# Antibody Fv variants against a bacterial stress-response A/B barrel domain-containing protein

Target, a bacterial stress-response A/B barrel domain-containing protein: MIKMIITLNRRKGMTHEEFTDYQRNVHRPLLMSIPEAKQYIRRFVVSYPVPAPRYPEPAYDSVVEAWFDSMADLEALFFSENFLKIVDPDHENFIDLSTFGRIICEEDVVIDGE

Starting Fv, numbered sequentially along each chain: VH: QVQLVQSGAEVKKPGASVKVSCKASGYTLKAYYINWMRQAPGQGLEWMGWIDGDDGETTYADKFQGRVTFTLDTSISTAYMELSRLRSDDTAVYYCARERRSVLFNTGFGIWGQGTLVTVSS VL: DVVMTQSPLSLPVTLGQPASISCRSSQSLLDKYGRNALHWYLQKPGQSPQLLIYEASIRRSGVPDRFSGSGSGTDFTLKISRVEAEDVGVYYCMQNLDGLVTFGQGTKLEIK

Backbone model:
Amino acid sequence: MIKMIITLNRRKGMTHEEFTDYQRNVHRPLLMSIPEAKQYIRRFVVSYPVPAPRYPEPAYDSVVEAWFDSMADLEALFFSENFLKIVDPDHENFIDLSTFGRIICEEDVVIDGE
Amino acid sequence: QVQLVQSGAEVKKPGASVKVSCKASGYTLKAYYINWMRQAPGQGLEWMGWIDGDDGETTYADKFQGRVTFTLDTSISTAYMELSRLRSDDTAVYYCARERRSVLFNTGFGIWGQGTLVTVSS
Amino acid sequence: DVVMTQSPLSLPVTLGQPASISCRSSQSLLDKYGRNALHWYLQKPGQSPQLLIYEASIRRSGVPDRFSGSGSGTDFTLKISRVEAEDVGVYYCMQNLDGLVTFGQGTKLEIK
């Protein structure tokens, strides 16, 4: 099981609310519209940071986590013609691409909160 | 199966031109750049430039500017490289390679053609 | 112009022993997205180059896990934990920062 974490910040000229609305209502449906998304993604989670009292402002506008059975399945999605032609070009409409982070990792589940 | 199939070996005289084809099998070129490289006998790899499979925009390495032209025929998923005013030191194996047009990943050149030997001799 | 320098250029190795190949660039290969625009290829005798590692450290699917890449910015290393007979060939590093491409000179790995 492989997990990819993506950290995102909004493009210049966009509010946080405009960014979260675009990600929820435009970008995510676009990703889910290609057959490779359902074929290869095992779990997909988007986290939107909330303000916390006495903590600094969040460093990101959202964090994406996607799980795959293998590195091969991750590549089968992200290197597919459908992803490259349909989904990937939309990133520049709402993301400041100069700030995005990407981490490919394995999980060590210490407490399973069933 | 995903492949890039290149045209066959060619023998040319100095001053002539050569046109090498690179046909994509099993998909369109639109999501990719096609890069061209060459390798002279016993030498390393040398990049010549790329063509955008979507709109045909080109970038040429400075060394080849003015002598090389890249073109596409999208109806048959084929890219072409034409090198003019050939010299004996243009004798090399010429390769095409596919590069994904991706924002999330920089994957380098994942699929290469088999190579085309071009021999330039008097 | 980005210059790529590989070391060593010739690498005789005993079967089963580790191998290490260095690649240095004349400028940082971190792009504006924080990715290293550095890739490793193996060209086996008589064959086209094949991609081993992209973005300095990500092993392409199907490449044996005895291959690993590391480094960031200007200094990069390809390691083979235990060399096998099928690993013979010429290894190239390549940069593709900003849409321009440069290869290293190549490292010829041979079994001694």

All structures here are computed, and every effect on binding is a prediction drawn from them rather than a measurement.

## Heavy CDR3 and the surrounding positions

Heavy F105L replaces a CDR3 phenylalanine that rests against target M4, L74, F78, F79 and R102. The mutant is predicted to bind more weakly than its parent, the starting Fv, and is dropped. It cannot be placed reliably on the target, so its contacts are unknown. Leucine is hydrophobic but may be a poor substitute for a flat ring beside the target's phenylalanines.

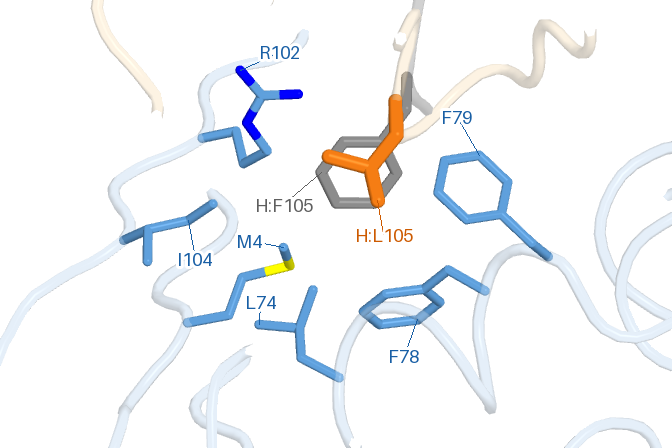
Heavy F105L, with the old side chain in gray, the new one in orange, and target M4, L74, F78, F79, R102 and I104 in blue. The close-ups each come from a single predicted structure, whose polar contacts are dashed; some don't hold up in repeat predictions, and the text doesn't count them.

Light K32T shortens and neutralizes a CDR1 side chain that only grazes target S98. Predicted binding is essentially unchanged, and the parent is retained. Threonine makes the same marginal contact, which suggests that neither length nor charge matters much here.

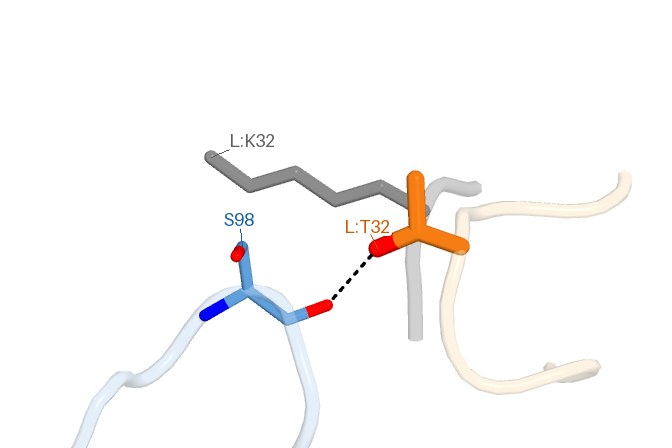
Light K32T beside target S98, with the parent superimposed on the mutant's pose.

Heavy A31K and light E55W are tested together. In the parent, heavy A31 in CDR1 lies against target L84 and K85, while light E55 in CDR2 forms a salt bridge with target R102. The double mutant underperforms in silico and is set aside, with no dependable model of its interface. Placing a lysine beside target K85 and removing the acidic partner of target R102 could each be costly, but their effects cannot be separated.

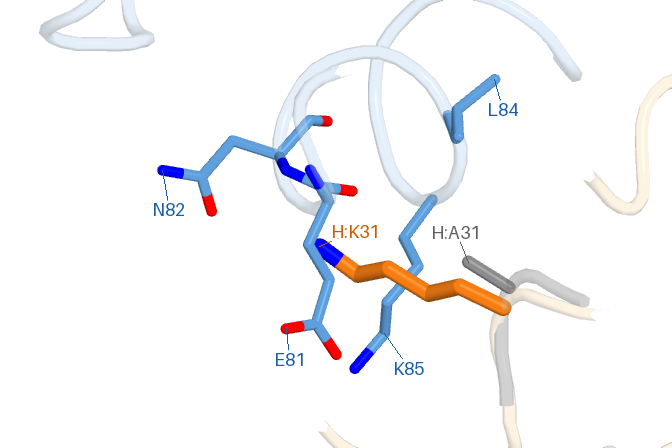
Heavy A31K near target E81, N82, L84 and K85, with the mutant superimposed on the parent's pose.

Light S61Y introduces an aromatic ring at a CDR2 position where serine touches target A72. The mutation is predicted to destabilize the complex and is not kept. The binding geometry becomes uncertain, so a lack of room for tyrosine against this target helix is only a plausible explanation.

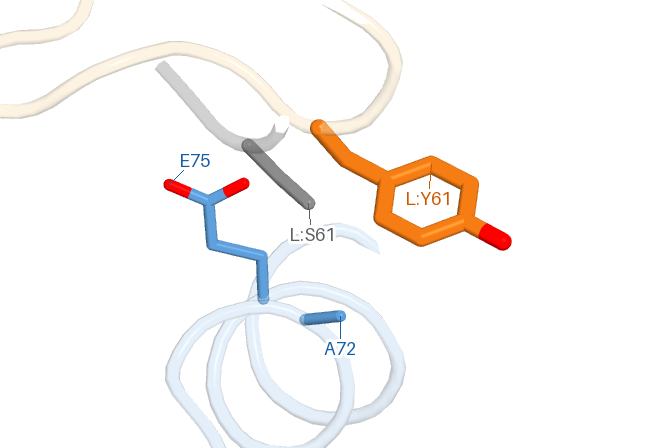
Light S61Y next to target A72 and E75.

Heavy F105Y adds a hydroxyl to the ring that contacts target M4, L74, F78, F79 and R102. This mutant is predicted to bind about as well as the parent, which stays in place. Tyrosine retains only the contacts with target F79 and R102, and neighboring heavy L104 loses its contact with target H91. Taken with the leucine result, this suggests that aromatic character matters more than the exact set of contacts.

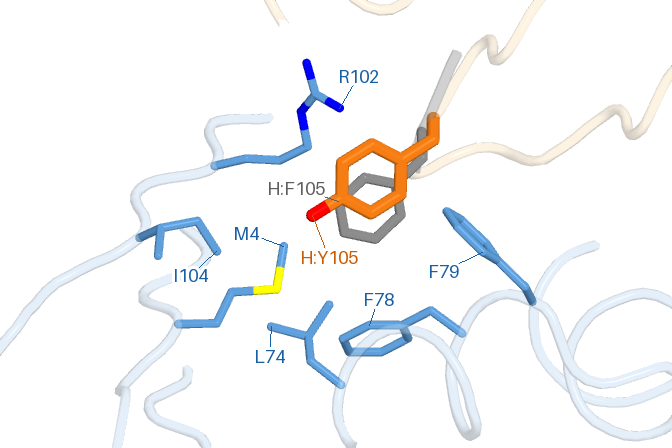
Heavy F105Y among target M4, L74, F78, F79, R102 and I104.

Heavy F105I puts a β-branched aliphatic residue in place of the same ring, in the largely hydrophobic patch around target F78 and F79. Predicted binding is worse, and phenylalanine is retained. No trustworthy arrangement of the complex emerges, but the outcome matches that of leucine and supports a preference for an aromatic side chain.

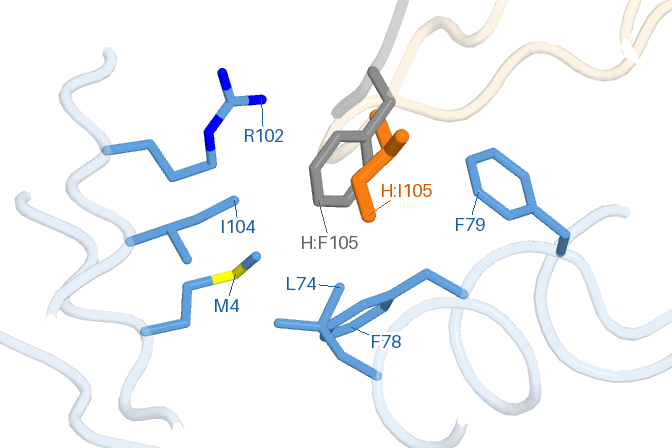
Heavy F105I with target M4, L74, F78, F79, R102 and I104.

Light Y54H alters a framework tyrosine that hydrogen-bonds to target E75 and leans on target F79. The mutant is predicted to bind more weakly and is discarded. Its placement is too uncertain for contacts to be assigned. The shorter histidine may be unable to reach the carboxylate while also covering the phenyl ring.

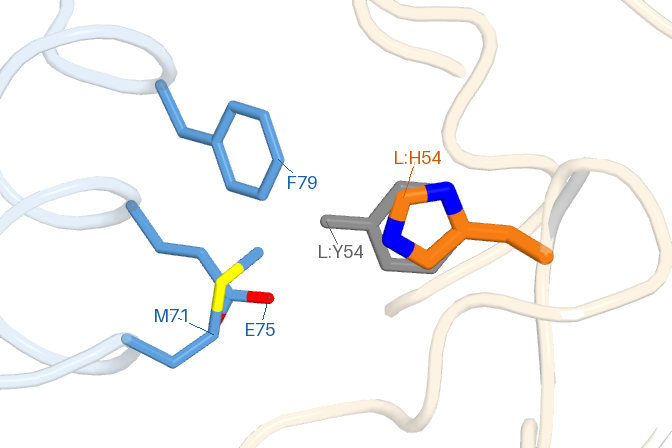
Light Y54H near target M71, E75 and F79, with the mutant overlaid on the parent's pose.

## The heavy loops facing target F79 to K85

Heavy K30S replaces a CDR1 lysine that has no consistent contact with the target. The mutant is predicted to bind more tightly and becomes the parent. Serine only brushes target K85, but heavy Y32 now rests against target E81. Elsewhere, light R35 comes close to the like-charged target R102, presumably an unfavorable approach. Serine's own contact explains little, and the benefit may come from removing a positive charge near target K85 or from letting the loop settle closer.

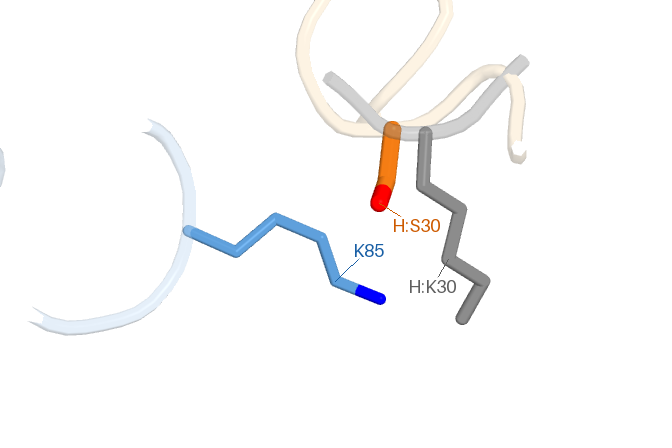
Heavy K30S beside target K85.

Heavy T107P changes a CDR3 threonine that lies against target F79. The mutant outperforms its parent in silico by a wide margin, and the mutation is carried forward with heavy K30S. Proline keeps the contact with target F79, while the gains appear in CDR1: heavy Y32 hydrogen-bonds to the backbone of target F79 and E81, and heavy A31 meets target E81. Contacts are lost between heavy A31 and target L84, heavy L104 and target H91, and light Y33 and target F100. Because proline restricts the backbone, it may hold CDR3 in a shape that also seats CDR1 well.

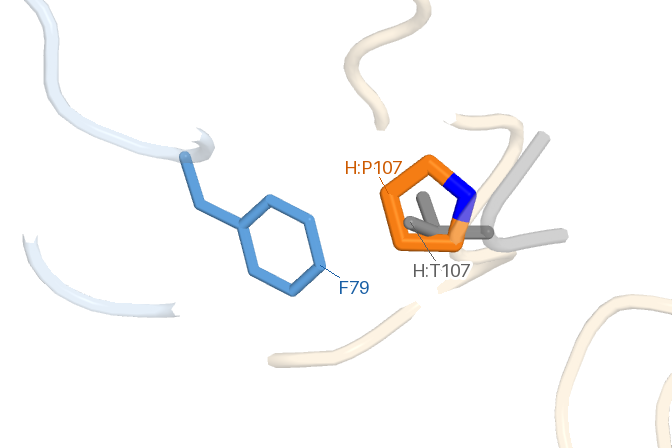
Heavy T107P next to target F79.

## Heavy CDR3 and light CDR2

Heavy V103L and heavy P107L place two leucines in CDR3. In the parent, heavy V103 makes a backbone hydrogen bond to target D88 and touches target D88, H91, L97 and F100, while heavy P107 sits against target F79. The pair is predicted to destabilize the complex severely and is rejected. Heavy L103 keeps the hydrogen bond and contacts target D88, E92 and L97, and heavy L107 still meets target F79. Heavy Y32 loses its bond to the backbone of target E81, and heavy L104 and F105 lose target I6 and L74, respectively. A new salt bridge from light R60 to target E75 and a contact between heavy L104 and target H91 evidently do not compensate. Loss of proline's rigidity is a likely cause, although this mutant does not isolate it.

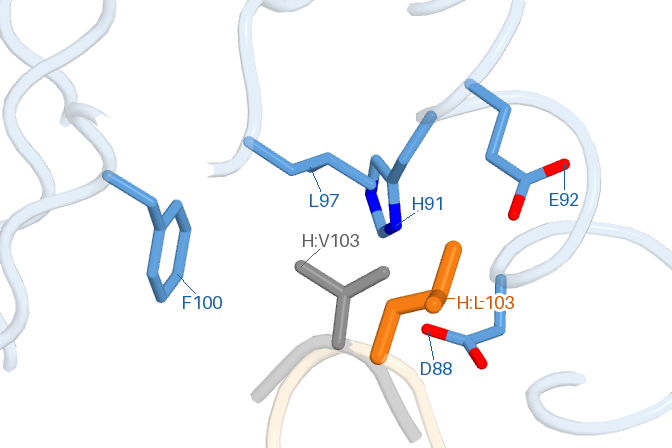
Heavy V103L among target D88, H91, E92, L97 and F100.

Heavy R100Y is combined with light S61I. The CDR3 arginine rests on target F79 and L84. The serine, in the current parent, touches target M71 and A72 and hydrogen-bonds to target E75 through both backbone and side chain. The mutant is predicted to bind far worse, and neither mutation is kept. Both new residues preserve the packing, but light I61 makes no hydrogen bond to target E75. Heavy Y32 also loses its bonds to the target backbone and its contact with target L84. The loss of these polar interactions may explain the decline, and either mutation could be responsible.

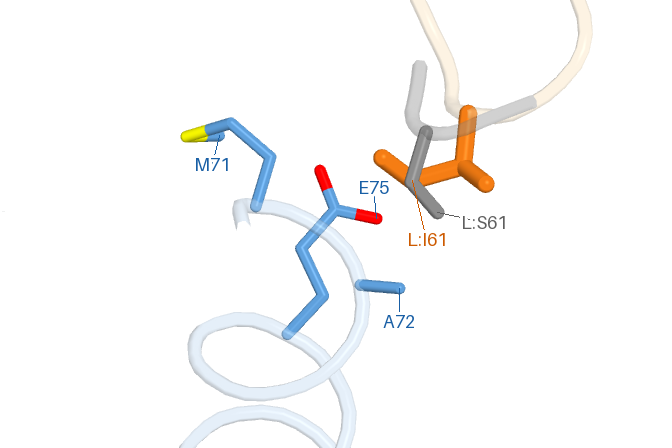
Light S61I beside target M71, A72 and E75.

Heavy R101K conserves the charge of a CDR3 residue that makes only glancing contact with target L84 and D88. The mutant underperforms in silico, so arginine stays. Lysine is equally peripheral, and its direct contacts do not explain the result. CDR1 contacts change, however: heavy T28 gains a hydrogen bond to target K85, heavy A31 trades target E81 for L84, and heavy Y32 loses its bonds to the backbone of target F79 and E81. Arginine may therefore help to position the loops indirectly.

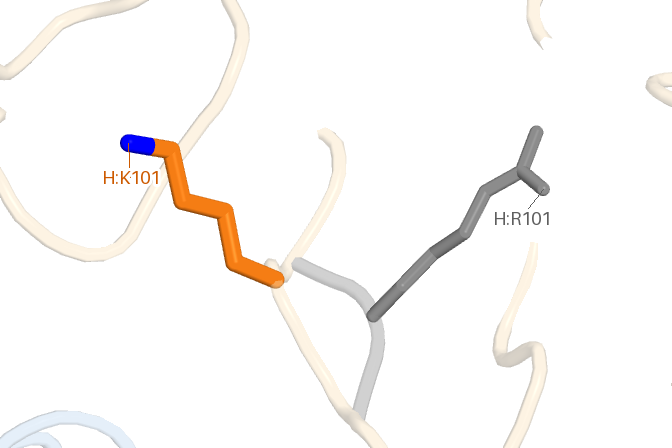
Heavy R101K, with no target residue near enough to be drawn.

Heavy F105I is now made in the parent carrying heavy K30S and T107P, where the ring contacts target M4, L74, F78, F79, R102 and I104. The mutant is predicted to bind much more weakly and is dropped. Isoleucine reaches only target F78 and F79. It apparently cannot span the space from the target's helix to its strands as the ring does.

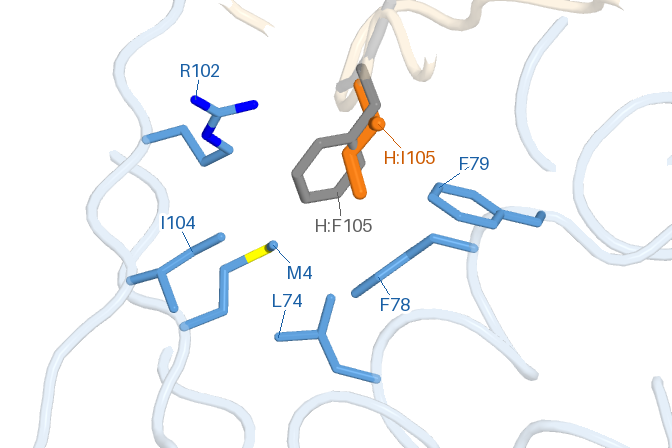
Heavy F105I amid target M4, L74, F78, F79, R102 and I104.

Light S61T adds a methyl group to the serine that touches target M71 and A72 and hydrogen-bonds to target E75. The mutation is predicted to destabilize the complex, and the parent is unchanged. Threonine keeps the contact with target A72 and the side-chain bond to target E75, but loses the backbone bond and the contact with target M71. Light Y54 no longer lies against target E75, and heavy Y32 loses its bond to the backbone of target F79. Even modest added bulk seems to disturb this site, consistent with the tyrosine and isoleucine mutants.

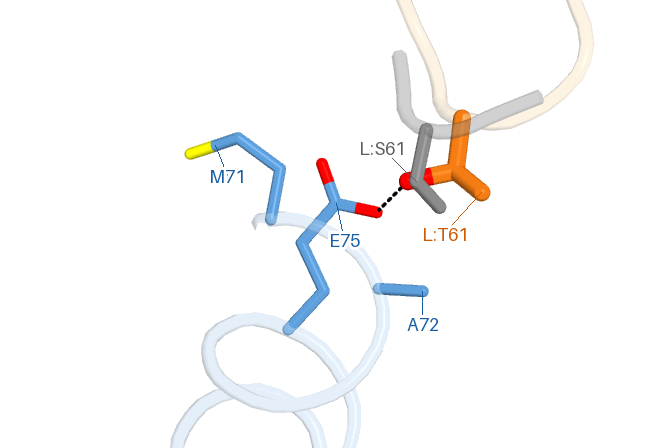
Light S61T next to target M71, A72 and E75.

Heavy R100P is paired with heavy V103L, replacing the arginine against target F79 and L84 and the valine against target D88, H91, L97 and F100. The double mutant is predicted to bind better, and both mutations are kept. Proline preserves the arginine's contacts. Leucine retains the backbone hydrogen bond to target D88 and touches target D88, E92 and L97. Heavy S30, A31 and L104 gain contacts with target K85, L84 and H91, respectively, while heavy L104 loses target I6 and heavy F105 loses target L74 and I104. A second proline may further stiffen CDR3, but neither mutation can be credited alone. Since heavy V103L is tolerated here, the earlier decline with two leucines more probably reflects heavy P107L.

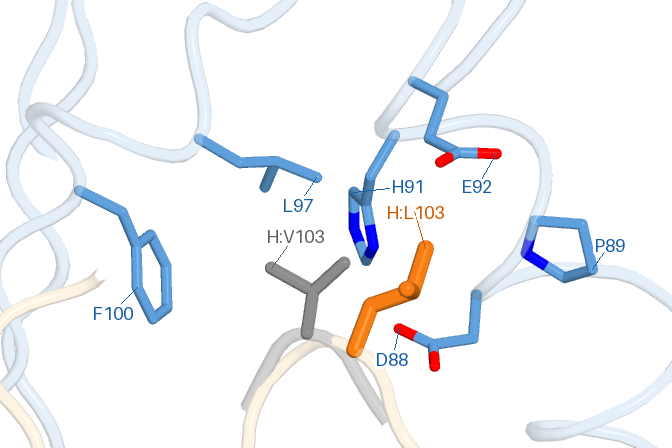
Heavy V103L with target D88, P89, H91, E92, L97 and F100.

## The interface as a whole

The highest-ranked variant carries heavy K30S, R100P, V103L and T107P. It is predicted to bind far more tightly than the starting Fv, and its interface is modeled with confidence.

Its sequence is: VH: QVQLVQSGAEVKKPGASVKVSCKASGYTLSAYYINWMRQAPGQGLEWMGWIDGDDGETTYADKFQGRVTFTLDTSISTAYMELSRLRSDDTAVYYCAREPRSLLFNPGFGIWGQGTLVTVSS VL: DVVMTQSPLSLPVTLGQPASISCRSSQSLLDKYGRNALHWYLQKPGQSPQLLIYEASIRRSGVPDRFSGSGSGTDFTLKISRVEAEDVGVYYCMQNLDGLVTFGQGTKLEIK

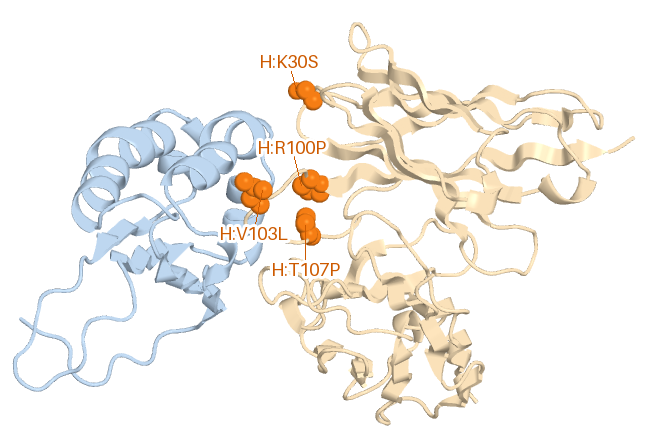
The complete final complex, with the target in pale blue, the Fv in pale orange, and side chains that differ from the start as orange spheres.

The predictions favor a hydrophobic, conformationally restrained heavy CDR3 over the surface around target F78 and F79. Heavy position 105 needs an aromatic ring, either phenylalanine or tyrosine, and proline is preferred at heavy 107. Proline at heavy 100 and leucine at heavy 103 are supported as a pair. Backbone hydrogen bonds from heavy L103 and L104 to target D88 and R102 anchor the modeled loop, and arginine is favored over lysine at heavy 101.

Around this core, the predictions favor serine at heavy 30, with heavy Y32 positioned to hydrogen-bond to the target backbone. Target E75 is best served by light Y54 and the small, polar light S61. Heavy A31 and the salt bridge from light E55 to target R102 appear worth preserving, although they are tested only together. The changes to avoid are aliphatic residues at heavy 105, loss of proline at heavy 107, histidine at light 54, added bulk at light 61 and, probably, positive charge in heavy CDR1 near target K85.